The target is the DUF4259 domain-containing protein from Alteromonadales, and the binder is a nanobody, a single antibody domain that reaches its target mostly through three loops, CDR1, CDR2 and CDR3. The site poses a mixed chemical problem. A helix presents greasy side chains next to acidic ones, while the chain's first few residues form a loop that offers both hydrophobic side chains and exposed backbone. A binder has to cover the grease without stranding the charges. Every judgment of binding here comes from computed models of the interface, not from laboratory measurement.

Target sequence: MGAWGIGNFDNDSAGDWTYELGESSDLTVIENAINAVFEDDYIDSDIGCEALAAIDTLARVKGNFGKKDSYTENVDEWVSKYNFEPPKELIENAVKAAKAILGDQSELSDIWRATEYFDAWRIEVESVIERVGA

Starting nanobody sequence: QVQLQESGGGLVQPGGSLRLSCAASGSISSLVLVGWYRQAPGKQREQVATIYGNGKIHYADSVKGRFTISRDNAKNTVYLQMNSLKPEDTAVYYCNAISLLPDGRLDDSWGQGTQVTVSS

A model of the two together, with the target as the first chain:
Amino acid sequence: MGAWGIGNFDNDSAGDWTYELGESSDLTVIENAINAVFEDDYIDSDIGCEALAAIDTLARVKGNFGKKDSYTENVDEWVSKYNFEPPKELIENAVKAAKAILGDQSELSDIWRATEYFDAWRIEVESVIERVGA
Amino acid sequence: QVQLQESGGGLVQPGGSLRLSCAASGSISSLVLVGWYRQAPGKQREQVATIYGNGKIHYADSVKGRFTISRDNAKNTVYLQMNSLKPEDTAVYYCNAISLLPDGRLDDSWGQGTQVTVSS
Repeated sequence: MGAWGIGNFDNDSAGDWTYELGESSDLTVIENAINAVFEDDYIDSDIGCEALAAIDTLARVKGNFGKKDSYTENVDEWVSKYNFEPPKELIENAVKAAKAILGDQSELSDIWRATEYFDAWRIEVESVIERVGA
Repeated sequence: QVQLQESGGGLVQPGGSLRLSCAASGSISSLVLVGWYRQAPGKQREQVATIYGNGKIHYADSVKGRFTISRDNAKNTVYLQMNSLKPEDTAVYYCNAISLLPDGRLDDSWGQGTQVTVSS
């Protein structure tokens, strides 16, 4: 319930999303999570959490891994099973989505900004932007 | 743990007003946000109005200028004043809170909901 850390897989919404990913054998689940960011002007926090998990997964598909732990285990296994070449447009949309989640119209950003952990969270999101864009 | 209790729902004519209350109890020392969501039959739950611990307030576009969220810290209660009500405001209204626990975790709590019906 909720979140236990500032990492992209350290929350219940990301955990549920990784289960959905595990049942997939293409990029559709990743694409849908990223595209959901652009459906409304104010980004719901569940949409933000799922998108960050998807963006982080996409970075791992490119070989640009972040931290590996028990919460990334299913994603890292999924990534090892397939040899996807992500479309350039998907990477561009992933970067745009992560920047939008950091912005002023993001419930997830507003939540973390109301805590002492905002700077640490922002750095984590900026890190995944670099990894997915590299 | 935070416990939330909504009240103030009911039946009202179009153009009328209602005031919802959300009383918070339990471990409330570090609320990050308290807010209102609503869900109409056959629709997804949507954000209505949120007040954050740092004082920021956000309203959904559909309610701006008609609804006002406010907080009484002495009573640990958040209010939603709903004016100029429309039939499309008919929904179950849920109170939601997020708390920051001492170990840095975020805890998410929901009330059971209160029905608001706007009908002639």

Residues are numbered sequentially along each chain, so the nanobody numbers follow no antibody scheme.

In the starting model, the binder's Val32 and Leu33 (CDR1) and Ile98 (CDR3) cover the target's Ile111. Leu106 (CDR3) rests on the target's Ala3 and Trp112 and pairs backbone to backbone with Ala3. In CDR2, Tyr52 touches the target's Asp110 and Ile111 and hydrogen-bonds to Tyr42, while Lys56 forms a salt bridge with Asp110. This design is the first incumbent, the one each new variant must beat.

Round one makes two mutations, Leu33→Val in CDR1 and Leu106→Met in CDR3. Together they are predicted to be damaging. Val33 still touches the target's Ile111, and Met106 keeps its backbone pairing with Ala3 while reaching Met1, Ile111 and Trp112. Elsewhere, the binder's Tyr37 loses its hydrogen bond to Glu107, although Tyr52 gains one to the same residue. Valine's smaller side chain may fill the space less well, but the pair can't be separated. The incumbent stays.

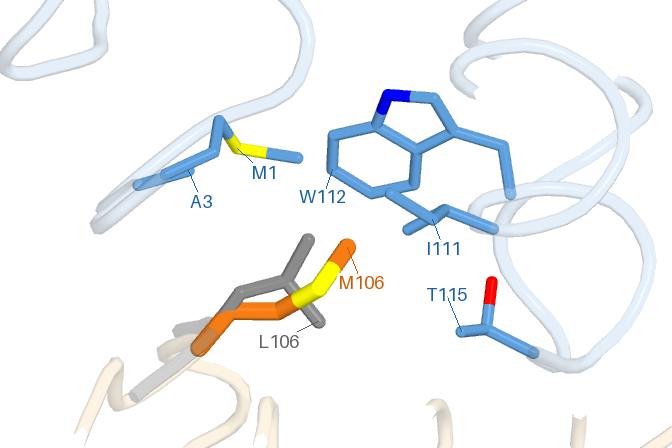
Close-up of Leu106→Met, with the old side chain in gray, the new one in orange and target residues, including Met1, Ala3, Ile111 and Trp112, in blue. Each close-up shows one of several predicted models, with close polar atoms joined by dashes; only those that persist from model to model count as bonds in the text.

Round two tries Val32→Ile in CDR1 with Leu106→Val in CDR3. The prediction is severely damaging. Val32 had been resting on the target's Ile111 and Thr115, and Leu106 on Ala3 and Trp112. The model no longer places the complex with any certainty, so the new contacts can't be read. Both replacements are hydrophobic, so a loss of greasy character is not the explanation; a change of shape may be. Neither mutation is kept.

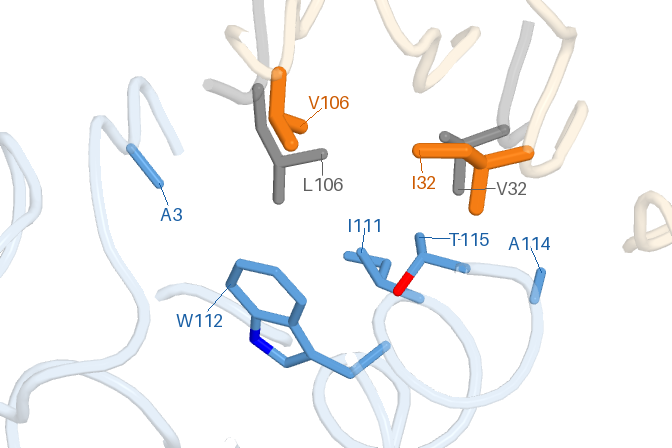
Close-up of Val32→Ile and Leu106→Val, with the target's Ala3, Ile111, Trp112, Ala114 and Thr115.

Round three pairs Leu100→Phe with Leu106→Lys, both in CDR3. This too is predicted to be highly damaging, and again the model cannot settle on a pose. Leu100 had been touching the target's Tyr117. At 106, a charged lysine replaces a side chain that sat against Ala3 and Trp112, and burying charge on such a surface is plausibly costly. The part played by Phe100 remains unknown, and the incumbent is unchanged.

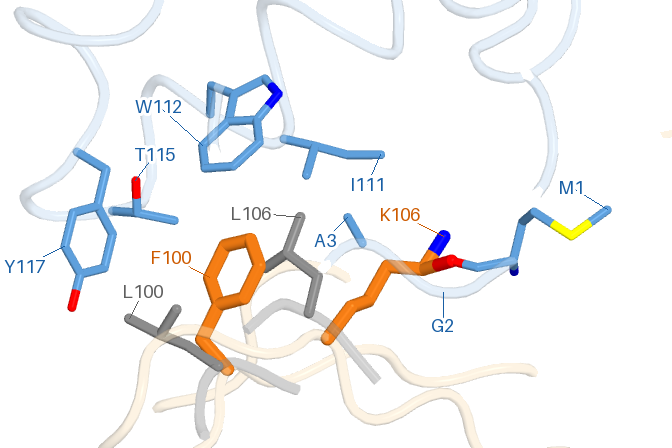
Close-up of Leu100→Phe and Leu106→Lys, with the target's Ala3, Trp112, Thr115 and Tyr117 among the residues drawn.

Round four combines Val32→Trp in CDR1 with Tyr52→His in CDR2. Far from being tolerated, the pair is predicted to be strongly damaging. Before the change, Val32 touches Ile111 and Thr115, and Tyr52 touches Asp110 and Ile111 and hydrogen-bonds to the target's Tyr42. Afterwards no pose is reliable. Tryptophan is much larger than valine and may not fit, though histidine could equally be at fault. The incumbent keeps Val32 and Tyr52.

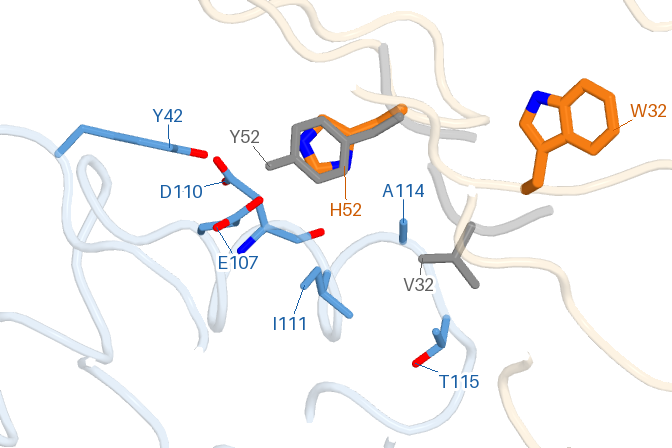
Close-up of Val32→Trp and Tyr52→His, laid onto the earlier design's pose, with the target's Tyr42, Asp110, Ile111 and Thr115 among the residues drawn.

Round five joins Lys56→Ser in CDR2 to Leu106→Tyr in CDR3. The combination is predicted to be severely damaging. Lys56 carries the salt bridge to the target's Asp110, and serine, short and uncharged, cannot replace it. Tyr106 brings a bulkier, more polar side chain to the spot by Ala3 and Trp112. Losing the salt bridge is a reasonable suspect, but with the pose unresolved, the blame can't be divided. Both mutations are dropped.

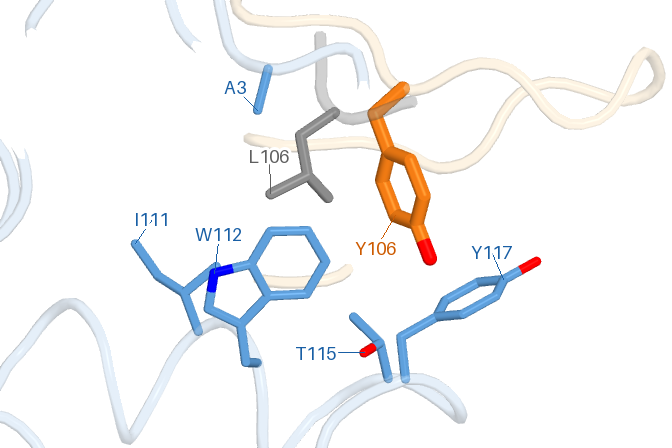
Close-up of Leu106→Tyr, laid onto the earlier design's pose, with the target's Ala3, Ile111, Trp112, Thr115 and Tyr117.

Round six makes a single mutation in CDR2, Tyr52→Phe, which removes one hydroxyl group. It is predicted to be advantageous. Phe52 still lies against the target's Asp110 and Ile111, but the hydrogen bond to Tyr42 disappears. Leu106, in CDR3, now also touches Met1. The inference is that the aromatic ring matters more here than the bond to Tyr42. Phe52 enters the incumbent.

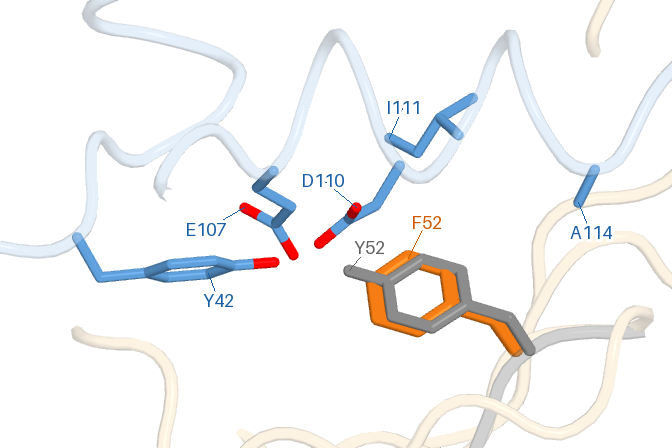
Close-up of Tyr52→Phe, with the target's Tyr42, Glu107, Asp110, Ile111 and Ala114.

Round seven changes two neighbors in CDR3, Gly104→Ala and Arg105→Ile. This pair is predicted to be advantageous. Gly104 had only marginal contact with the target's Trp112 and Tyr117. Ala104 touches both, and its backbone now hydrogen-bonds to Tyr117 and pairs with the backbone of Gly5. Residue 105 stays against Trp4, with a greasy side chain in place of a charged one. That swap may suit the tryptophan, but nothing here separates the two effects. Ala104 and Ile105 are carried forward.

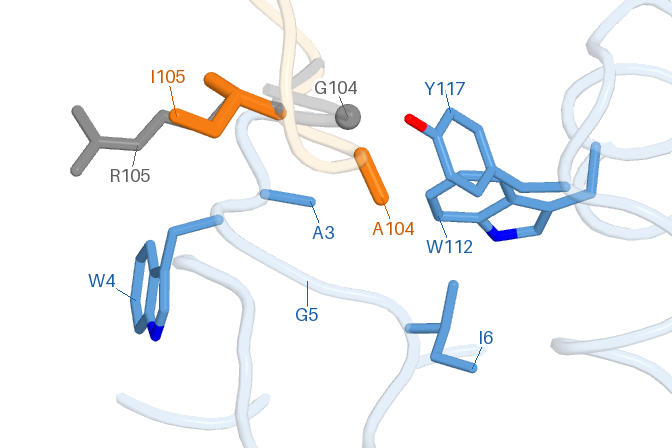
Close-up of Gly104→Ala and Arg105→Ile, with the target's Trp4, Gly5, Trp112 and Tyr117 among the residues drawn.

Round eight puts Asp103→Glu beside Ala104→Gly, again in CDR3. The pair is predicted to be tolerated, with essentially no change. Glu103 keeps the negative charge and only grazes the target's Tyr117. Gly104 retains its backbone hydrogen bond to Tyr117 but loses both the pairing with Gly5 and the contact with Trp112. Those losses would suggest a penalty, and the contacts don't explain why none appears. With no gain, the incumbent keeps Asp103 and Ala104.

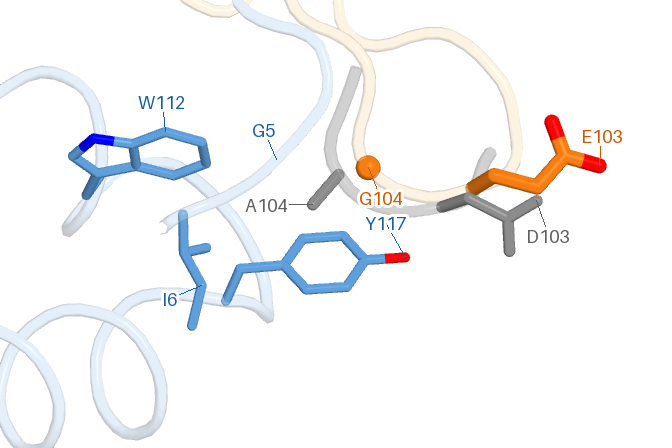
Close-up of Asp103→Glu and Ala104→Gly, with the target's Gly5, Ile6, Trp112 and Tyr117.

Round nine tests Leu106→Phe alone, so any effect belongs to this one CDR3 mutation. It is predicted to be damaging. Phe106 keeps the backbone pairing with Ala3 and the contacts with Met1, Ala3 and Trp112, and it adds Ile111 and Thr115. More neighbors do not make a better predicted binder here; the ring is perhaps too bulky for a place that leucine fills well. Leu106 remains.

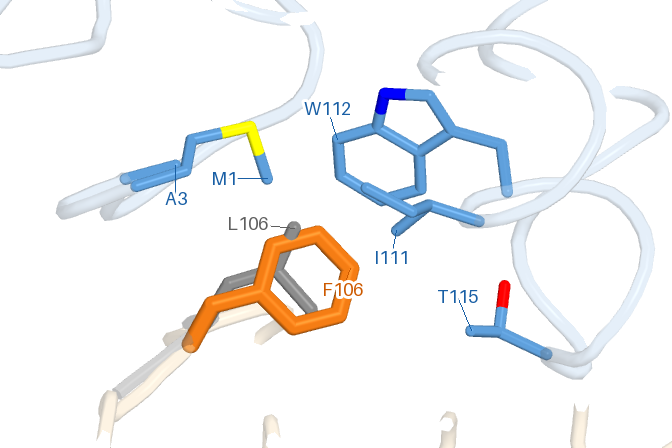
Close-up of Leu106→Phe, with the target's Met1, Ala3, Ile111, Trp112 and Thr115.

Round ten returns to the neighboring pair with Ala104→Tyr and Ile105→Leu. Together they are predicted to be damaging. Tyr104 touches the target's Gly5, Ile6 and Tyr117, but it gives up Trp112 and both backbone hydrogen bonds made by Ala104. Leu105 still rests on Trp4. The large ring at 104 is one possible cause, though the change at 105 can't be excluded. The incumbent holds.

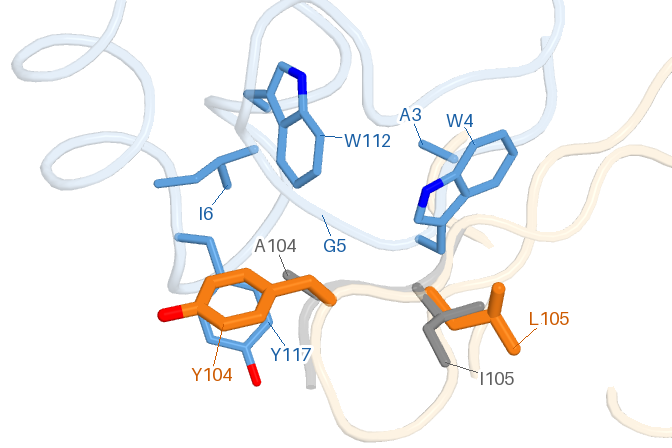
Close-up of Ala104→Tyr and Ile105→Leu, with the target's Trp4, Gly5, Ile6 and Tyr117 among the residues drawn.

Round eleven combines Ile98→Phe with Leu106→Pro in CDR3. The prediction is damaging. Phe98 spreads over the target's Met1, Ala3 and Ile111, but Pro106 keeps only a glancing contact with Met1 and loses the backbone pairing with Ala3. The whole binder shifts in the model, and Ala104 loses its pairing with Gly5. Proline has no backbone N–H and restricts the chain, which may contribute, although Phe98 changes at the same time. Neither mutation is adopted.

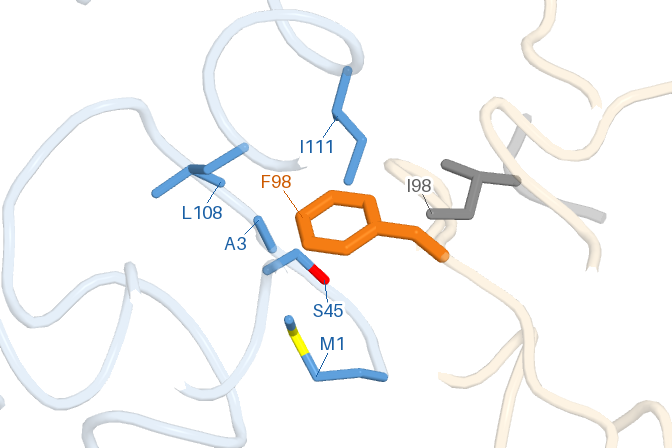
Close-up of Ile98→Phe, with the target's Met1, Ala3, Ser45, Leu108 and Ile111.

Round twelve tries Ala104→Phe with Ile105→Arg. This pair is predicted to be tolerated, neither helping nor hurting noticeably. Phe104 touches Gly5, Ile6 and Tyr117 but loses the target's Trp112 and both backbone hydrogen bonds. Arg105 still lies on Trp4, as arginine did in the starting design. These are nearly the contacts of the tyrosine–leucine pair, so contacts alone don't explain the milder result. The incumbent retains Ala104 and Ile105.

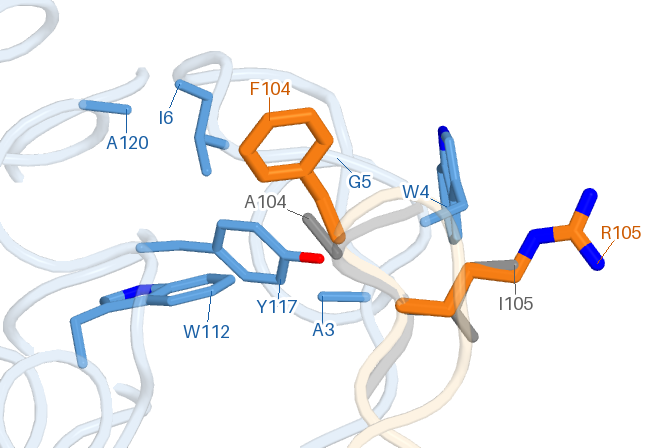
Close-up of Ala104→Phe and Ile105→Arg, with the target's Trp4, Gly5, Ile6 and Tyr117 among the residues drawn.

Round thirteen mutates His58→Met in CDR2 and Ile105→Val in CDR3. The two are predicted to be damaging together. Met58 still touches the target's Tyr42, and Val105 still touches Trp4. Away from the mutations, the binder's Tyr37 loses its hydrogen bond to Glu107, which may account for part of the decline. Neither mutation can be blamed alone, and neither is kept.

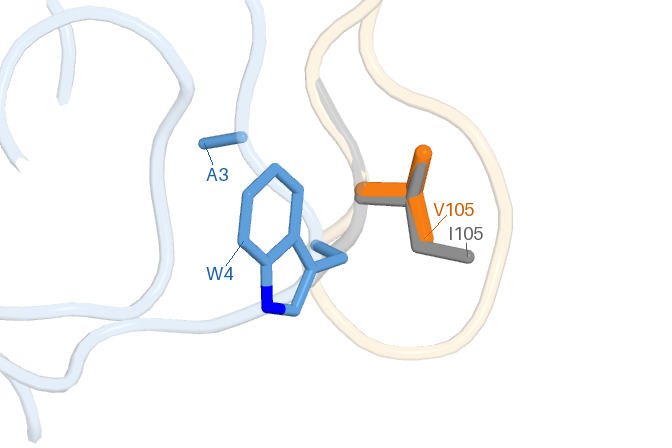
Close-up of Ile105→Val, with the target's Ala3 and Trp4.

Round fourteen changes Ile98→Ser and Leu100→Met in CDR3. They are predicted to be tolerated, leaving the design about where it was. Ser98 gives up the contact with the target's Ile111 and only brushes Met1. Met100, another flexible hydrophobic side chain, keeps Leu100's contacts with Thr115 and Tyr117. Perhaps other residues still cover Ile111 well enough. The incumbent remains in place.

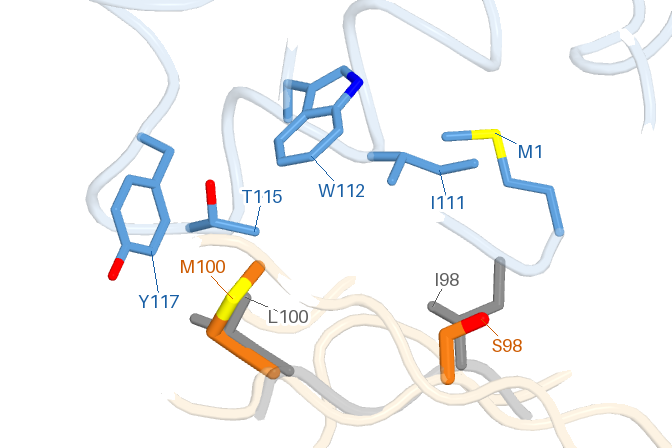
Close-up of Ile98→Ser and Leu100→Met, with the target's Met1, Ile111, Thr115 and Tyr117 among the residues drawn.

Round fifteen brings in two aromatic residues, Leu33→Trp in CDR1 and Asp108→Tyr in CDR3. The result is predicted to be severely damaging. Trp33 gains a hydrogen bond to the target's Glu107 but leaves Ile111. Asp108 had used its side chain to hydrogen-bond to the backbone of Met1; Tyr108 touches Met1 and Gly2 without that bond. Extra bulk at two sites is a likely burden, but the shares are unknown. Both mutations are rejected.

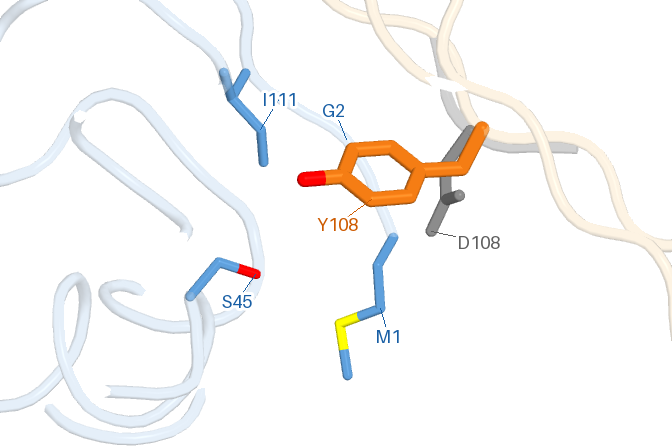
Close-up of Asp108→Tyr, with the target's Met1, Gly2, Ser45 and Ile111.

Round sixteen pairs Asn54→Gly in CDR2 with Leu106→Arg in CDR3. It is predicted to be highly damaging. Gly54 loses the contact with the target's Ala114. Arg106 barely meets Ala3 and Trp4, giving up Met1, Trp112 and the backbone pairing with Ala3. A long, charged side chain seems poorly matched to this greasy spot, though Gly54 may add to the harm. The incumbent is unchanged.

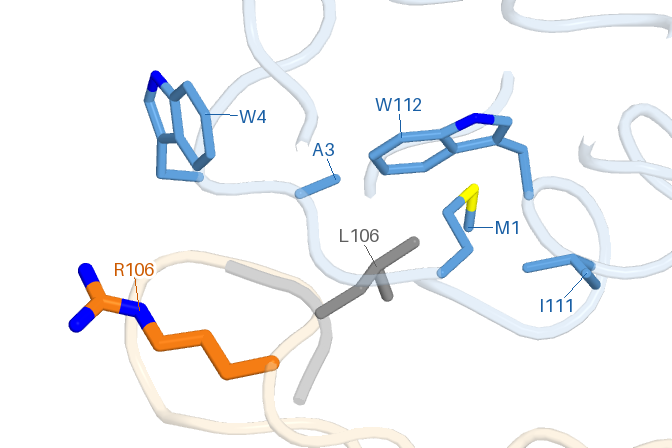
Close-up of Leu106→Arg, with the target's Met1, Ala3, Trp4, Ile111 and Trp112.

Round seventeen makes adjacent mutations in CDR2, Phe52→Tyr and Gly53→Asn. The pair is predicted to be advantageous. Tyr52 touches the target's Asp110, Ile111 and now Ala114, without regaining the hydrogen bond to Tyr42. Asn53 uses its side chain to hydrogen-bond to the backbone of Ala114, which glycine, having no side chain, cannot do. That new bond is a plausible source of the gain, but the restored tyrosine arrives with it. Tyr52 and Asn53 join the incumbent.

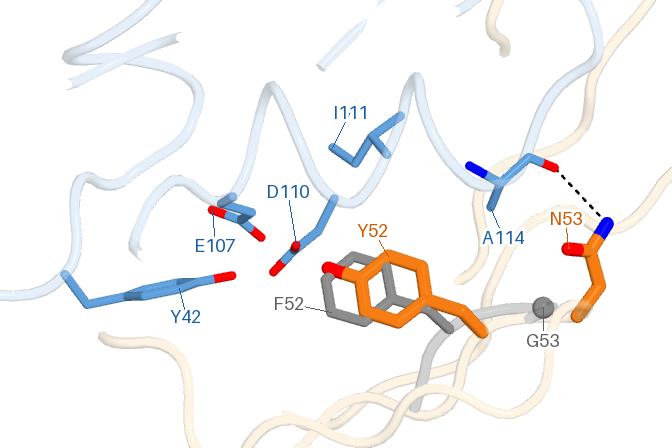
Close-up of Phe52→Tyr and Gly53→Asn, with the target's Tyr42, Glu107, Asp110, Ile111 and Ala114.

Round eighteen tests Ala104→Phe by itself in CDR3. The mutation is predicted to be strongly damaging. Phe104 touches Gly5, Ile6 and Tyr117 but loses Trp112 and the backbone pairing with Gly5. The ring may be too large for this position. The same residue was tolerated in round twelve, but there it came with Arg105 and a different CDR2, so its cost may depend on its surroundings. Ala104 stays.

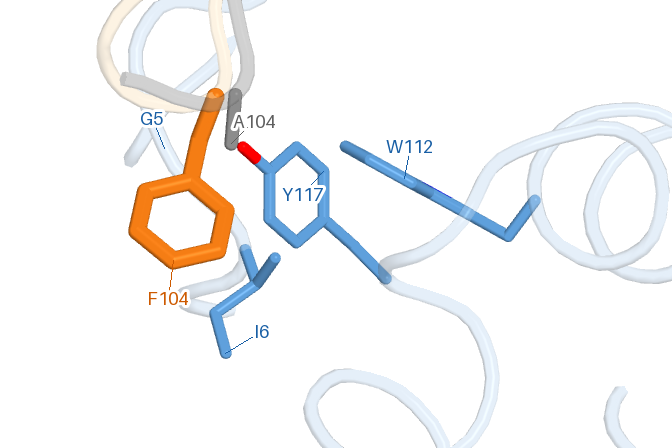
Close-up of Ala104→Phe, with the target's Gly5, Ile6, Trp112 and Tyr117.

The overall best is therefore the design from round seventeen. It differs from the start by Gly53→Asn, Gly104→Ala and Arg105→Ile, with position 52 back to tyrosine, and it is predicted to be far better than the starting design.

Best nanobody sequence: QVQLQESGGGLVQPGGSLRLSCAASGSISSLVLVGWYRQAPGKQREQVATIYNNGKIHYADSVKGRFTISRDNAKNTVYLQMNSLKPEDTAVYYCNAISLLPDAILDDSWGQGTQVTVSS

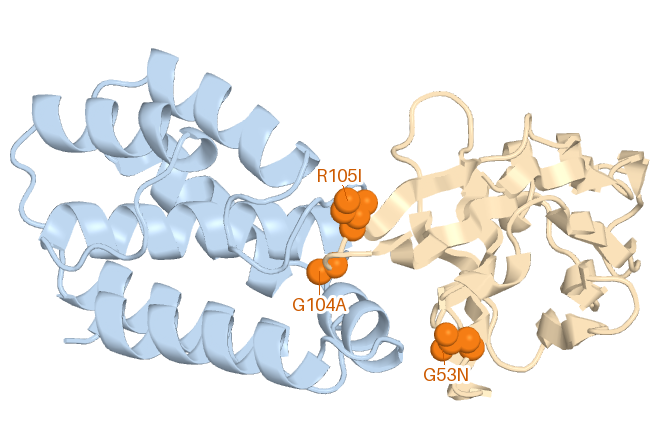
The whole final complex, with the target in pale blue, the binder in pale orange and the side chains that differ from the start as orange spheres.

What does this target want from a binder? The predictions most consistently favor leucine at 106, lying against Met1, Ala3 and Trp112 while its backbone pairs with Ala3. None of the seven replacements tried there improves the design, and phenylalanine is damaging even alone. Charge, proline and aromatic bulk are best avoided at this position, though most of those trials carried a second mutation.

In CDR2, an aromatic residue at 52 suits the surface around Asp110 and Ile111. Phenylalanine beats tyrosine in the original setting, while tyrosine works well beside Asn53. That asparagine offers a side-chain hydrogen bond to the backbone of Ala114. Lys56 is worth keeping for its salt bridge with Asp110, although its only replacement was tested alongside a change at 106.

At 104, a small residue looks safest: alanine serves well, glycine is tolerated alongside Glu103, and large rings are risky. Position 105 rests on Trp4, where isoleucine belongs to the best design, but arginine's tolerance alongside Phe104 leaves the preference uncertain. In CDR1, modest hydrophobic residues, Val32 and Leu33, remain the favored choices near Ile111, and tryptophan at either position appears only in strongly damaging pairs. Ile98 and Leu100 seem more forgiving, since serine and methionine are tolerated there together.

The broader lesson is to match size and polarity to each spot instead of counting neighbors: Phe106 touches more of the target than leucine does, yet is predicted to bind less well.